Designing a nanobody against an ATP synthase delta/epsilon domain

The target was a protein from unclassified Candidatus Bipolaricaulota that contains the N-terminal domain of the ATP synthase F1 delta/epsilon subunit. The binder was a nanobody of 126 residues. All structures and outcomes here are model predictions, untested by experiment.

Target sequence: MDVRLIAADREVFSGEAKALYARGVEGWFGILPGHAPAAFALEDAPLRVVTDSGERTFQVKAGVVHVRRDGVVILADEVSQGA

Starting nanobody: QVQLVESGGGLVQAGGSLRLSCAASGRTSSLYIMGWFRQAQGKEREFVATIILSVDISYYTNSVKGRFTISRDDATNTVYLQMNSLKPEDTAIYYCAAGPKLTIRLLGQPGFYDYWGQGTQVTVSS

The two are predicted to dock like this:
């Protein structure tokens, strides 16, 4: 599934992923290929992007995940890598 | 260095529809968001809707959700606000706004937007 992570006016990540794991208002959740269209508000917490080449972890503030038929778009106020 | 020109305001009866347009010109490649605010007489300017131009994702204030739709023209930097099922409480001056950044927490804050149109009056009679 195609994933785009956008913070303010920059695209922090763009690529194909096998899974996305994030913390929403109801707890941790995952997005896999074929997930139905939905939107999830995120807590300020790690966002994990699992790719064929490994796992990337981003610290996300004020994020929203938009699952669409053509991919997943994550919009956030702040993103940093690591931790 | 960005100019916003609004059109489509007017007088309409309750339950009716209007479509507002906002055309952006100038250095529009720097724009990331475009949206609409409104100001009723005696009130502060309030957020109505915005669209994130790179991904066509839209956000709305709760009072217009399901009745208003923000969209953009694929060929131009023009944004539309389709207003259906209009109510007298929708009466206001509607302002187009645009900016080069996205901060989700600040989409409702007028100060976050760098560019503004002159406003167009929408009046909904009962």
């Amino acid at each position: 599934m195609d994933v785009r992570l956008i913070a303010a006016d920059r695209e922090v990540f763009s690529g194909e992923a096998k899974a996305l794991y994030a913390r929403g208002v109801e707890g941790w959740f995952g997005i896999l290929p074929g997930h139905a269209p939905a939107a999830f508000a995120l807590e300020d917490a790690p966002l994990r992007v699992v790719t064929d080449s490994g796992e990337r972890t981003f610290q996300v503030k004020a994020g929203v995940v938009h699952v669409r038929r053509d991919g997943v778009v994550i919009l956030a106020d702040e993103v940093s890598q690591g931790a | 260095q960005v100019q916003l020109v609004e059109s489509g305001g007017g007088l309409v009866q309750a339950g009716g529809s209007l479509r507002l347009s906002c055309a952006a010109s100038g250095r529009t490649s720097s724009l990331y968001i475009m949206g609409w605010f409104r100001q009723a007489q005696g009130k502060e300017r309030e957020f109505v809707a915005t669209i994130i131009l790179s991904v066509d994702i839209s956000y709305y204030t709760n009072s217009v959700k399901g009745r208003f739709t923000i969209s953009r023209d694929d060929a131009t930097n023009t944004v539309y606000l389709q207003m259906n099922s209009l109510k007298p409480e929708d009466t206001a001056i509607y302002y187009c706004a645009a900016g080069p950044k996205l901060t989700i927490r600040l989409l409702g804050q007028p100060g976050f937007y760098d560019y503004w149109g002159q406003g167009t009056q929408v009046t909904v009679s009962s």

Numbering runs sequentially along each chain and follows no antibody scheme. The site on the target included the strand residues Arg4, Ile6, Val64, His66, Arg68, Val73, Leu75, Ala76 and Asp77, and the loop residues Ala8, Asp9, Asp44 and Ala62.

In the starting nanobody, Tyr32 of CDR1 lay against the target's Ile6 and Asp9. Val55, Ile57 and Tyr59 of CDR2 covered the target's His66, Arg68, Val73 and Leu75. In CDR3, Leu102 through Arg105 ran from the target's Ala8 past Leu75 to Asp77 and Asp44. Each variant was made from, and compared with, the best design so far, called the working design. All changes were in the nanobody.

The first variant, T103S+R105N, scored about level with the starting design and was not kept. Arg105 had formed salt bridges with the target's Asp44 and Asp77 and a backbone hydrogen bond to Asp77, whereas the short, neutral asparagine only grazed Ala62 and Asp77. Ser103 hydrogen-bonded to Asp77, where threonine had simply rested against it. Gain and loss may have cancelled, but the pair could not show this.

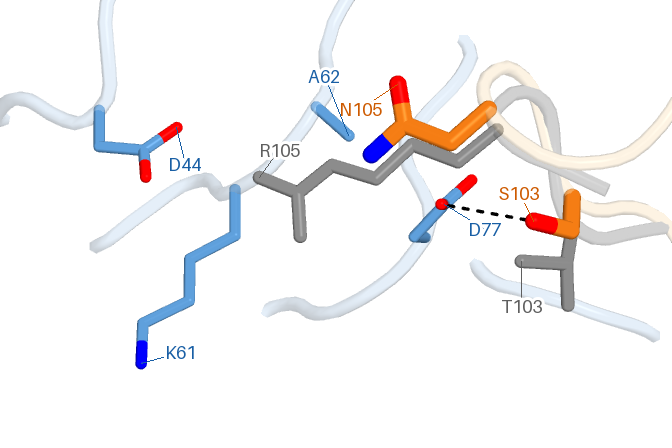
T103S+R105N near the target's Asp44, Lys61, Ala62 and Asp77, with old side chains in gray, new ones in orange and target residues in blue. Only one of the repeated predictions is pictured each time, with dashes for its possible hydrogen bonds; the text counts only contacts that most of the models share.

P100H, in CDR3, made no appreciable difference in silico. Proline and histidine alike only brushed the target's Asp9, so the new ring found no real partner. Nearby, the nanobody's Thr103 lost its packing against Asp77. The starting design remained in place.

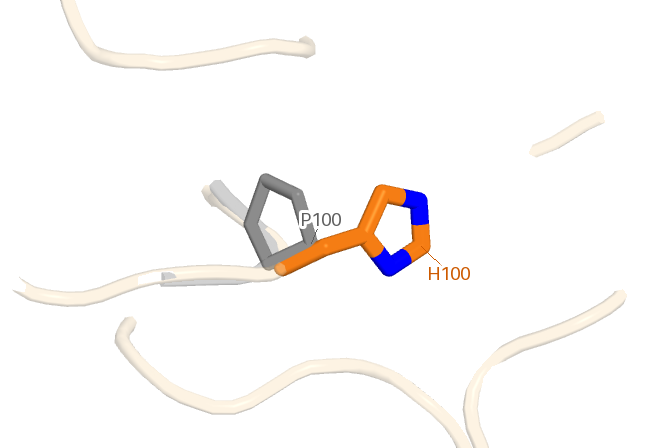
P100H, with no target residue near enough to be drawn.

G99A+P100L was predicted to stabilize the complex and became the working design. Position 99 made no lasting target contact before or after, and position 100 still only skimmed Asp9. The gains lay elsewhere: Tyr32 hydrogen-bonded to the backbone of the target's Asp9, Leu102 reached Ile6, and Thr103 traded packing for a hydrogen bond to Asp77. Glycine and proline strongly influence backbone shape, so replacing them may have resettled CDR3, though neither change could be credited alone.

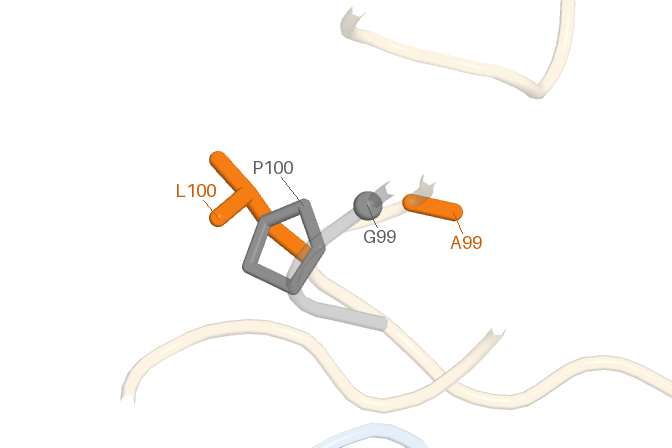
G99A+P100L, with no target residue within drawing range.

I52V, in CDR2, outperformed the working design in silico and was carried forward. Both side chains made only glancing contact with the target's Leu75, so the contacts did not explain the gain. Valine is isoleucine shortened by one carbon, and it may have fitted more comfortably beside the binding loops.

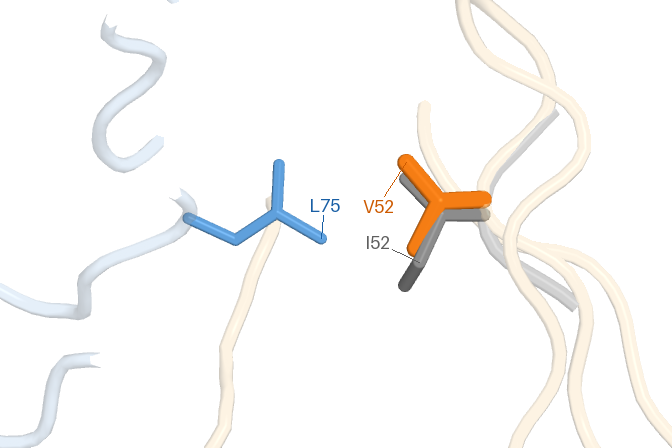
I52V beside the target's Leu75.

K101R scored far below the working design and was dropped. Lys101 in CDR3 had lightly touched the target's Ala8 and Asp9, while arginine held no consistent contact. Elsewhere, Arg105 gained contact with Ala62. The positive charge was preserved, and such small contact differences did not account for so large a fall.

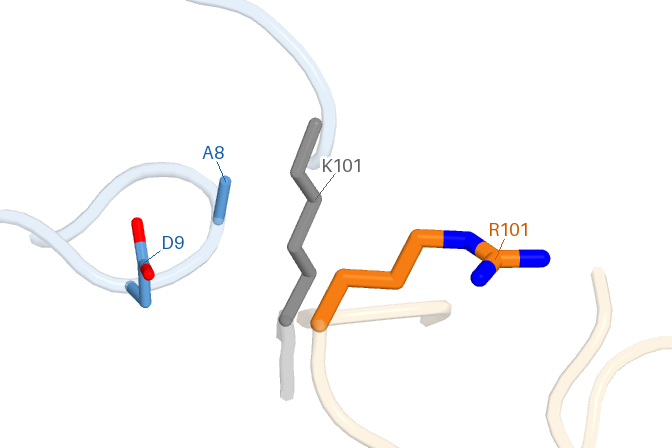
K101R near the target's Ala8 and Asp9.

Y32R was predicted to destabilize the complex greatly and was set aside. Tyrosine had lain against the target's Asp9 and hydrogen-bonded to its backbone, but arginine hardly reached it. Although Arg105 gained a salt bridge to Asp77, Leu102 lost its contacts with Ile6 and Leu75 and its backbone hydrogen bond with Ala8. In this background, the change seemed to unsettle the neighbouring CDR3.

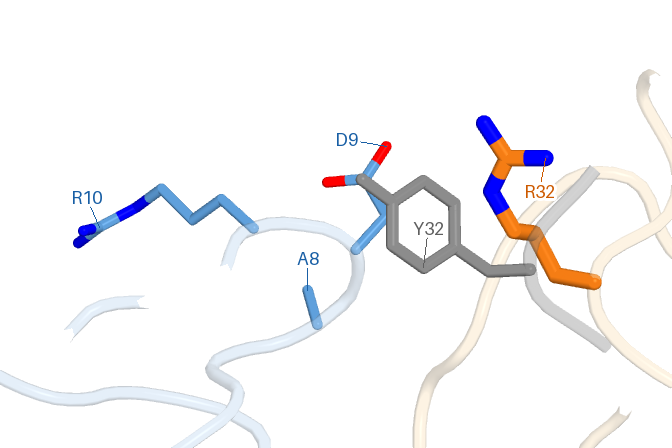
Y32R with the target's Ala8, Asp9 and Arg10.

R105N, now on its own, underperformed badly in silico and was discarded. In the working design, Arg105 held the target's Asp77 through a backbone hydrogen bond. With asparagine, the nanobody could not be placed reliably, leaving no contacts to interpret. The same change had been tolerated alongside T103S in the starting design, so its cost apparently depended on the surrounding sequence.

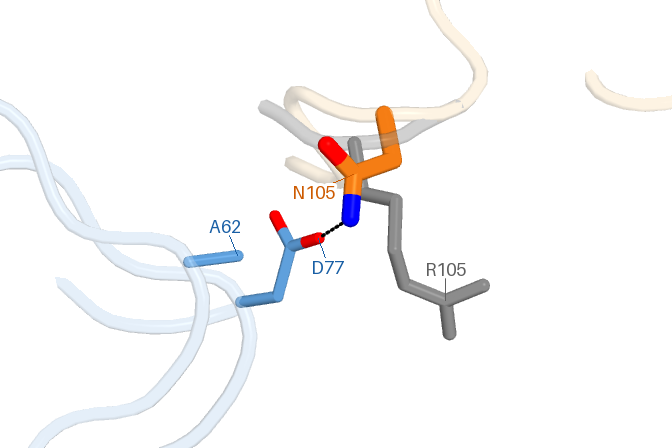
R105N near the target's Ala62 and Asp77.

V55F+L100S scored far below the working design, which was retained. Val55 had sat against the target's Val73 with a backbone hydrogen bond to Arg68, while Leu100 had only brushed Asp9. The variant gave no trustworthy binding geometry. A bulky ring might have crowded CDR2, or serine might have altered the shape of CDR3, and the two possibilities could not be separated.

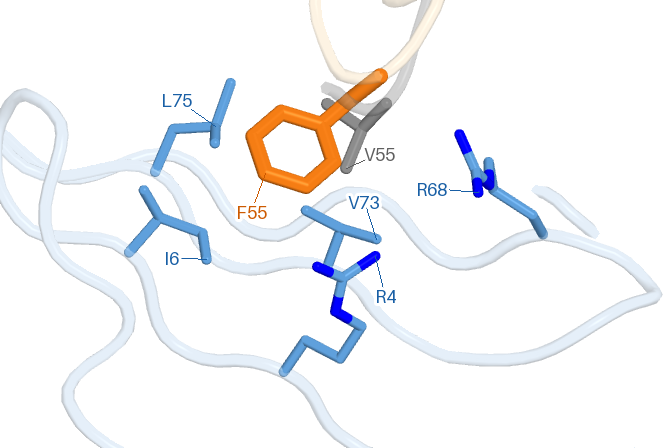
V55F, from V55F+L100S, among the target's Arg4, Ile6, Arg68, Val73 and Leu75.

The triple change T103S+L106R+L107M outperformed the working design in silico and replaced it. Ser103 kept the hydrogen bond that threonine had made to the target's Asp77. Position 106 gave up a faint contact with Asp77, and neither it nor position 107 engaged the target steadily. Arg105 gained contact with Ala62, while Leu102 lost Ile6. These shifts offered no clear explanation, and the credit belonged to the set as a whole.

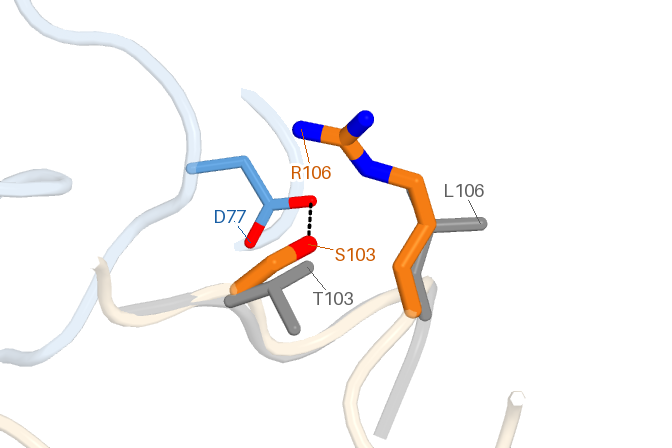
T103S and L106R, from the triple change, near the target's Asp77.

Y32F+L102R+I104V was predicted to destabilize the complex severely and was not adopted. Phenylalanine lacks tyrosine's hydroxyl, and the hydrogen bond to the backbone of the target's Asp9 disappeared, as did Lys101's contact with Asp9. Arg102 kept the backbone bond with Ala8, reached Ile6 and bonded to the backbone of Ala7, but left Leu75. Val104 preserved isoleucine's contacts. The weakened hold around Asp9 and a charge placed beside hydrophobic residues were both plausible causes.

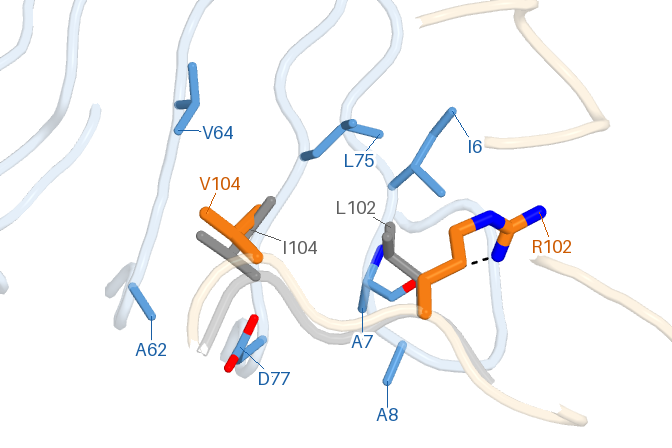
L102R and I104V, from Y32F+L102R+I104V, with the target's Ile6, Ala7, Ala8, Ala62, Val64, Leu75 and Asp77.

K101R, repeated in the current background, scored about the same as the working design and was not kept. Lysine had rested against the target's Asp9, and arginine lay against Ala8 instead. This looked like an even exchange, in contrast to the heavy penalty seen before the changes at positions 103, 106 and 107.

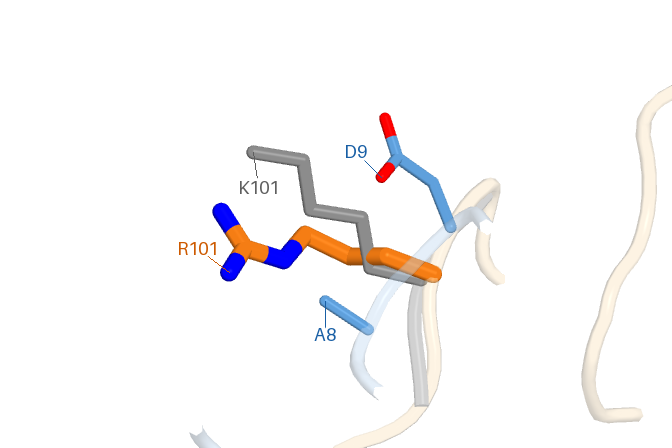
The repeated K101R beside the target's Ala8 and Asp9.

Y32R, also repeated, scored above the working design and was carried forward. This time arginine reproduced tyrosine's contacts, lying along the target's Asp9 and hydrogen-bonding to its backbone, while Lys101 gained contact with Ala8. A positive charge near aspartate might have helped, although no salt bridge appeared. The two Y32R variants differed only by T103S+L106R+L107M, which suggested that CDR3 determined whether arginine could fit in CDR1.

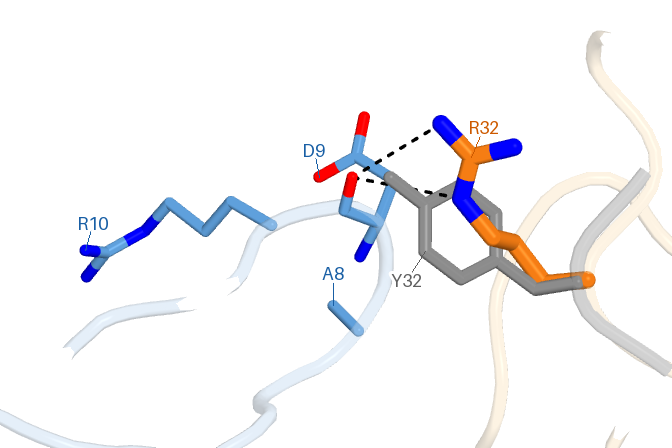
The repeated Y32R with the target's Ala8, Asp9 and Arg10.

R105G underperformed in silico and was dropped. Arginine had formed a salt bridge with the target's Asp44 and lain across Ala62 and Asp77. Glycine kept only the backbone hydrogen bond to Asp77, and the neighbouring Ile104 lost Ala62. In this background the side chain appeared to contribute, perhaps through both charge and bulk, and glycine may also have loosened the loop.

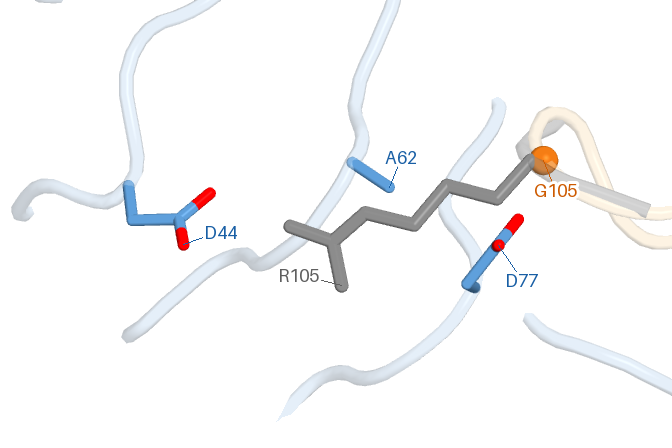
R105G near the target's Asp44, Ala62 and Asp77.

I57N+R105I was predicted to destabilize the complex, so the working design stood. Ile57 had covered the target's His66, Val73 and Leu75. Asparagine stayed against His66 and hydrogen-bonded to it and to Arg68, but abandoned Val73 and Leu75. Ile105 retained arginine's contacts except the salt bridge to Asp44. The new hydrogen bonds seemingly did not repay the lost hydrophobic cover, the lost charge pair, or both.

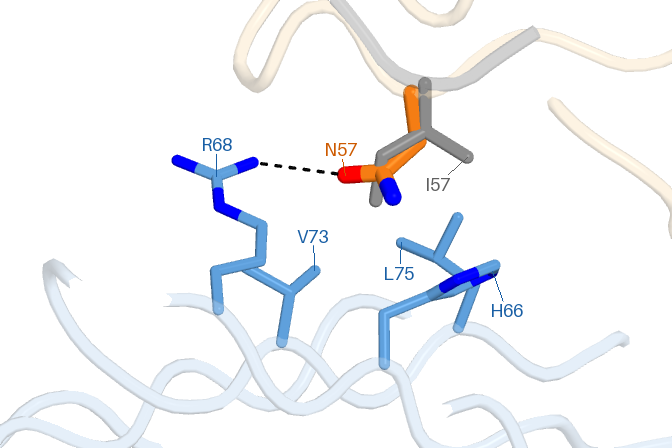
I57N, from I57N+R105I, with the target's His66, Arg68, Val73 and Leu75.

V55Y+L102M scored far below the working design and was discarded. Tyr55 kept the backbone bond to the target's Arg68 but lay against Arg4, Ile6 and Leu75 instead of Val73. Met102 still touched Ala8 and Leu75 but lost the backbone bond with Ala8. Arg32 exchanged its hydrogen bond to the Asp9 backbone for a salt bridge, and Lys101 left Ala8 and Asp9. Tyr59 gained Val64, and Arg105 gained a salt bridge to Asp77. The added contacts suggested a shifted interface, and they did not rescue it.

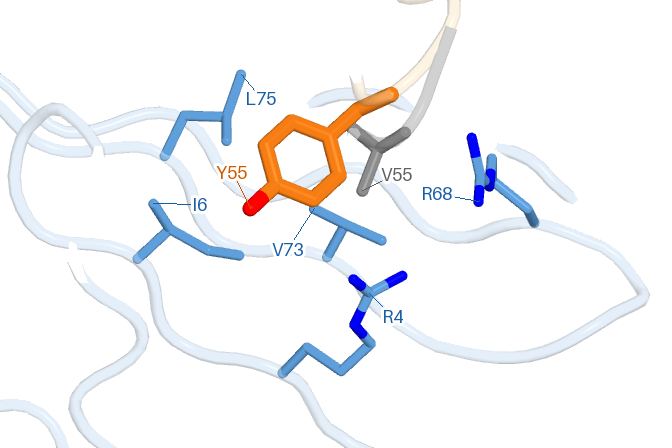
V55Y, from V55Y+L102M, among the target's Arg4, Ile6, Arg68, Val73 and Leu75.

R106W left the predicted stability essentially unchanged and was not kept. Arginine and tryptophan both only skimmed the target's Asp77, consistent with a peripheral position that accepted very different side chains. Arg105 lost its salt bridge to Asp44 without an evident penalty, a caution against attributing too much to that pair.

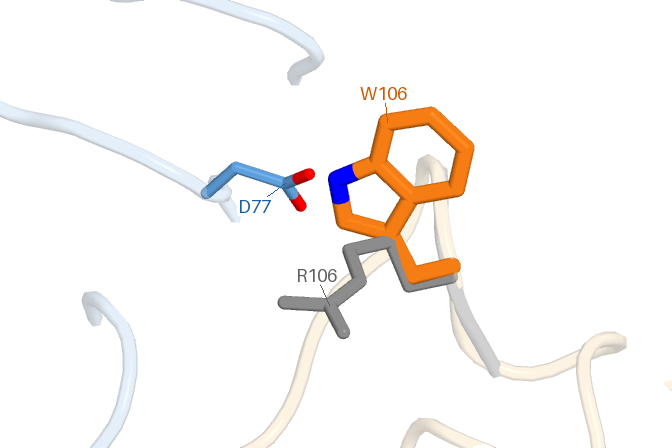
R106W near the target's Asp77.

Y59T+I104Y underperformed by a wide margin in silico and was not adopted. Tyr59 had hydrogen-bonded to the target's His66 and covered His66 and Leu75, but the shorter threonine made no lasting contact. Tyr104 kept Val64 and the backbone bond to Asp77 while losing Ala62 and Leu75. Arg32 and Lys101 also lost packing against Asp9, as did Arg105 against Asp77. Both changes withdrew from Leu75, a plausible shared cause.

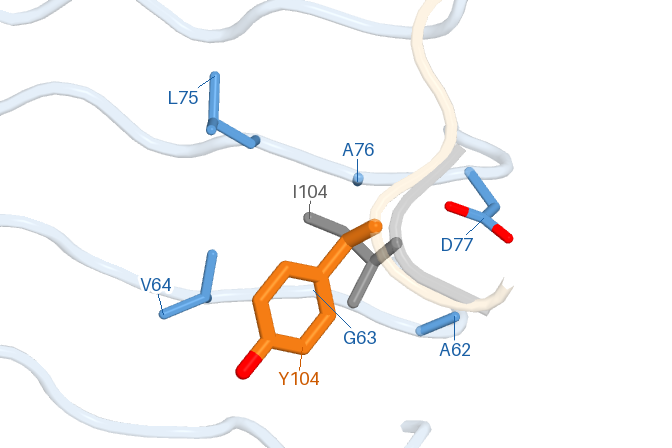
I104Y, from Y59T+I104Y, with the target's Ala62, Gly63, Val64, Leu75, Ala76 and Asp77.

The best design overall carried Y32R+I52V+G99A+P100L+T103S+L106R+L107M. It scored far above the starting nanobody, and its interface was modelled with confidence.

Final nanobody: QVQLVESGGGLVQAGGSLRLSCAASGRTSSLRIMGWFRQAQGKEREFVATIVLSVDISYYTNSVKGRFTISRDDATNTVYLQMNSLKPEDTAIYYCAAALKLSIRRMGQPGFYDYWGQGTQVTVSS

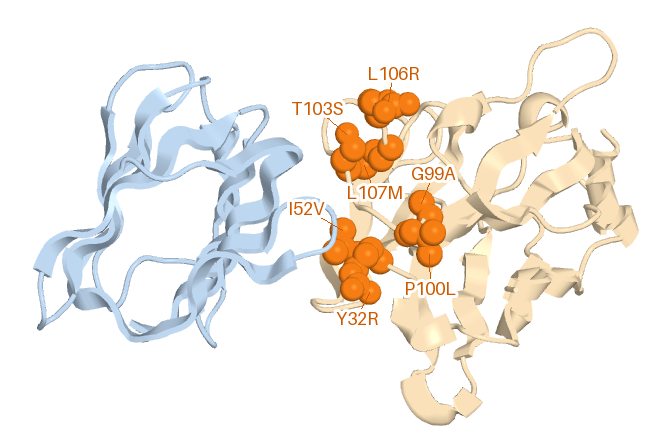
The final complex, with the target in pale blue, the nanobody in pale orange and the side chains that differ from the start as orange spheres.

Taken together, the predictions favored hydrophobic cover over the target's Leu75 and its neighbours, supplied by the nanobody's Val52, Val55, Ile57, Tyr59, Leu102 and Ile104. They favored aliphatic side chains at most of these positions, and at 59 a ring able to hydrogen-bond to His66. Variants with aromatics at 55 or 104, asparagine at 57, threonine at 59, or arginine or methionine at 102 all scored lower, though each carried another change that could share the blame.

Around that patch, the predictions favored hydrogen bonds involving the nanobody's backbone, from position 55 to the target's Arg68, from 102 to Ala8, and from 104 and 105 to Asp77. The acidic edges suited a small hydroxyl side chain at 103, a long basic one at 101, and arginine at 105, where glycine and asparagine were changes to avoid on their own. Position 32 suited a side chain able to bond to the backbone of Asp9, with arginine preferred only once CDR3 had changed. Positions with little target contact also influenced the outcome, so the predictions favored preserving the central contacts, varying the residues around them, and reassessing each change whenever its background changed.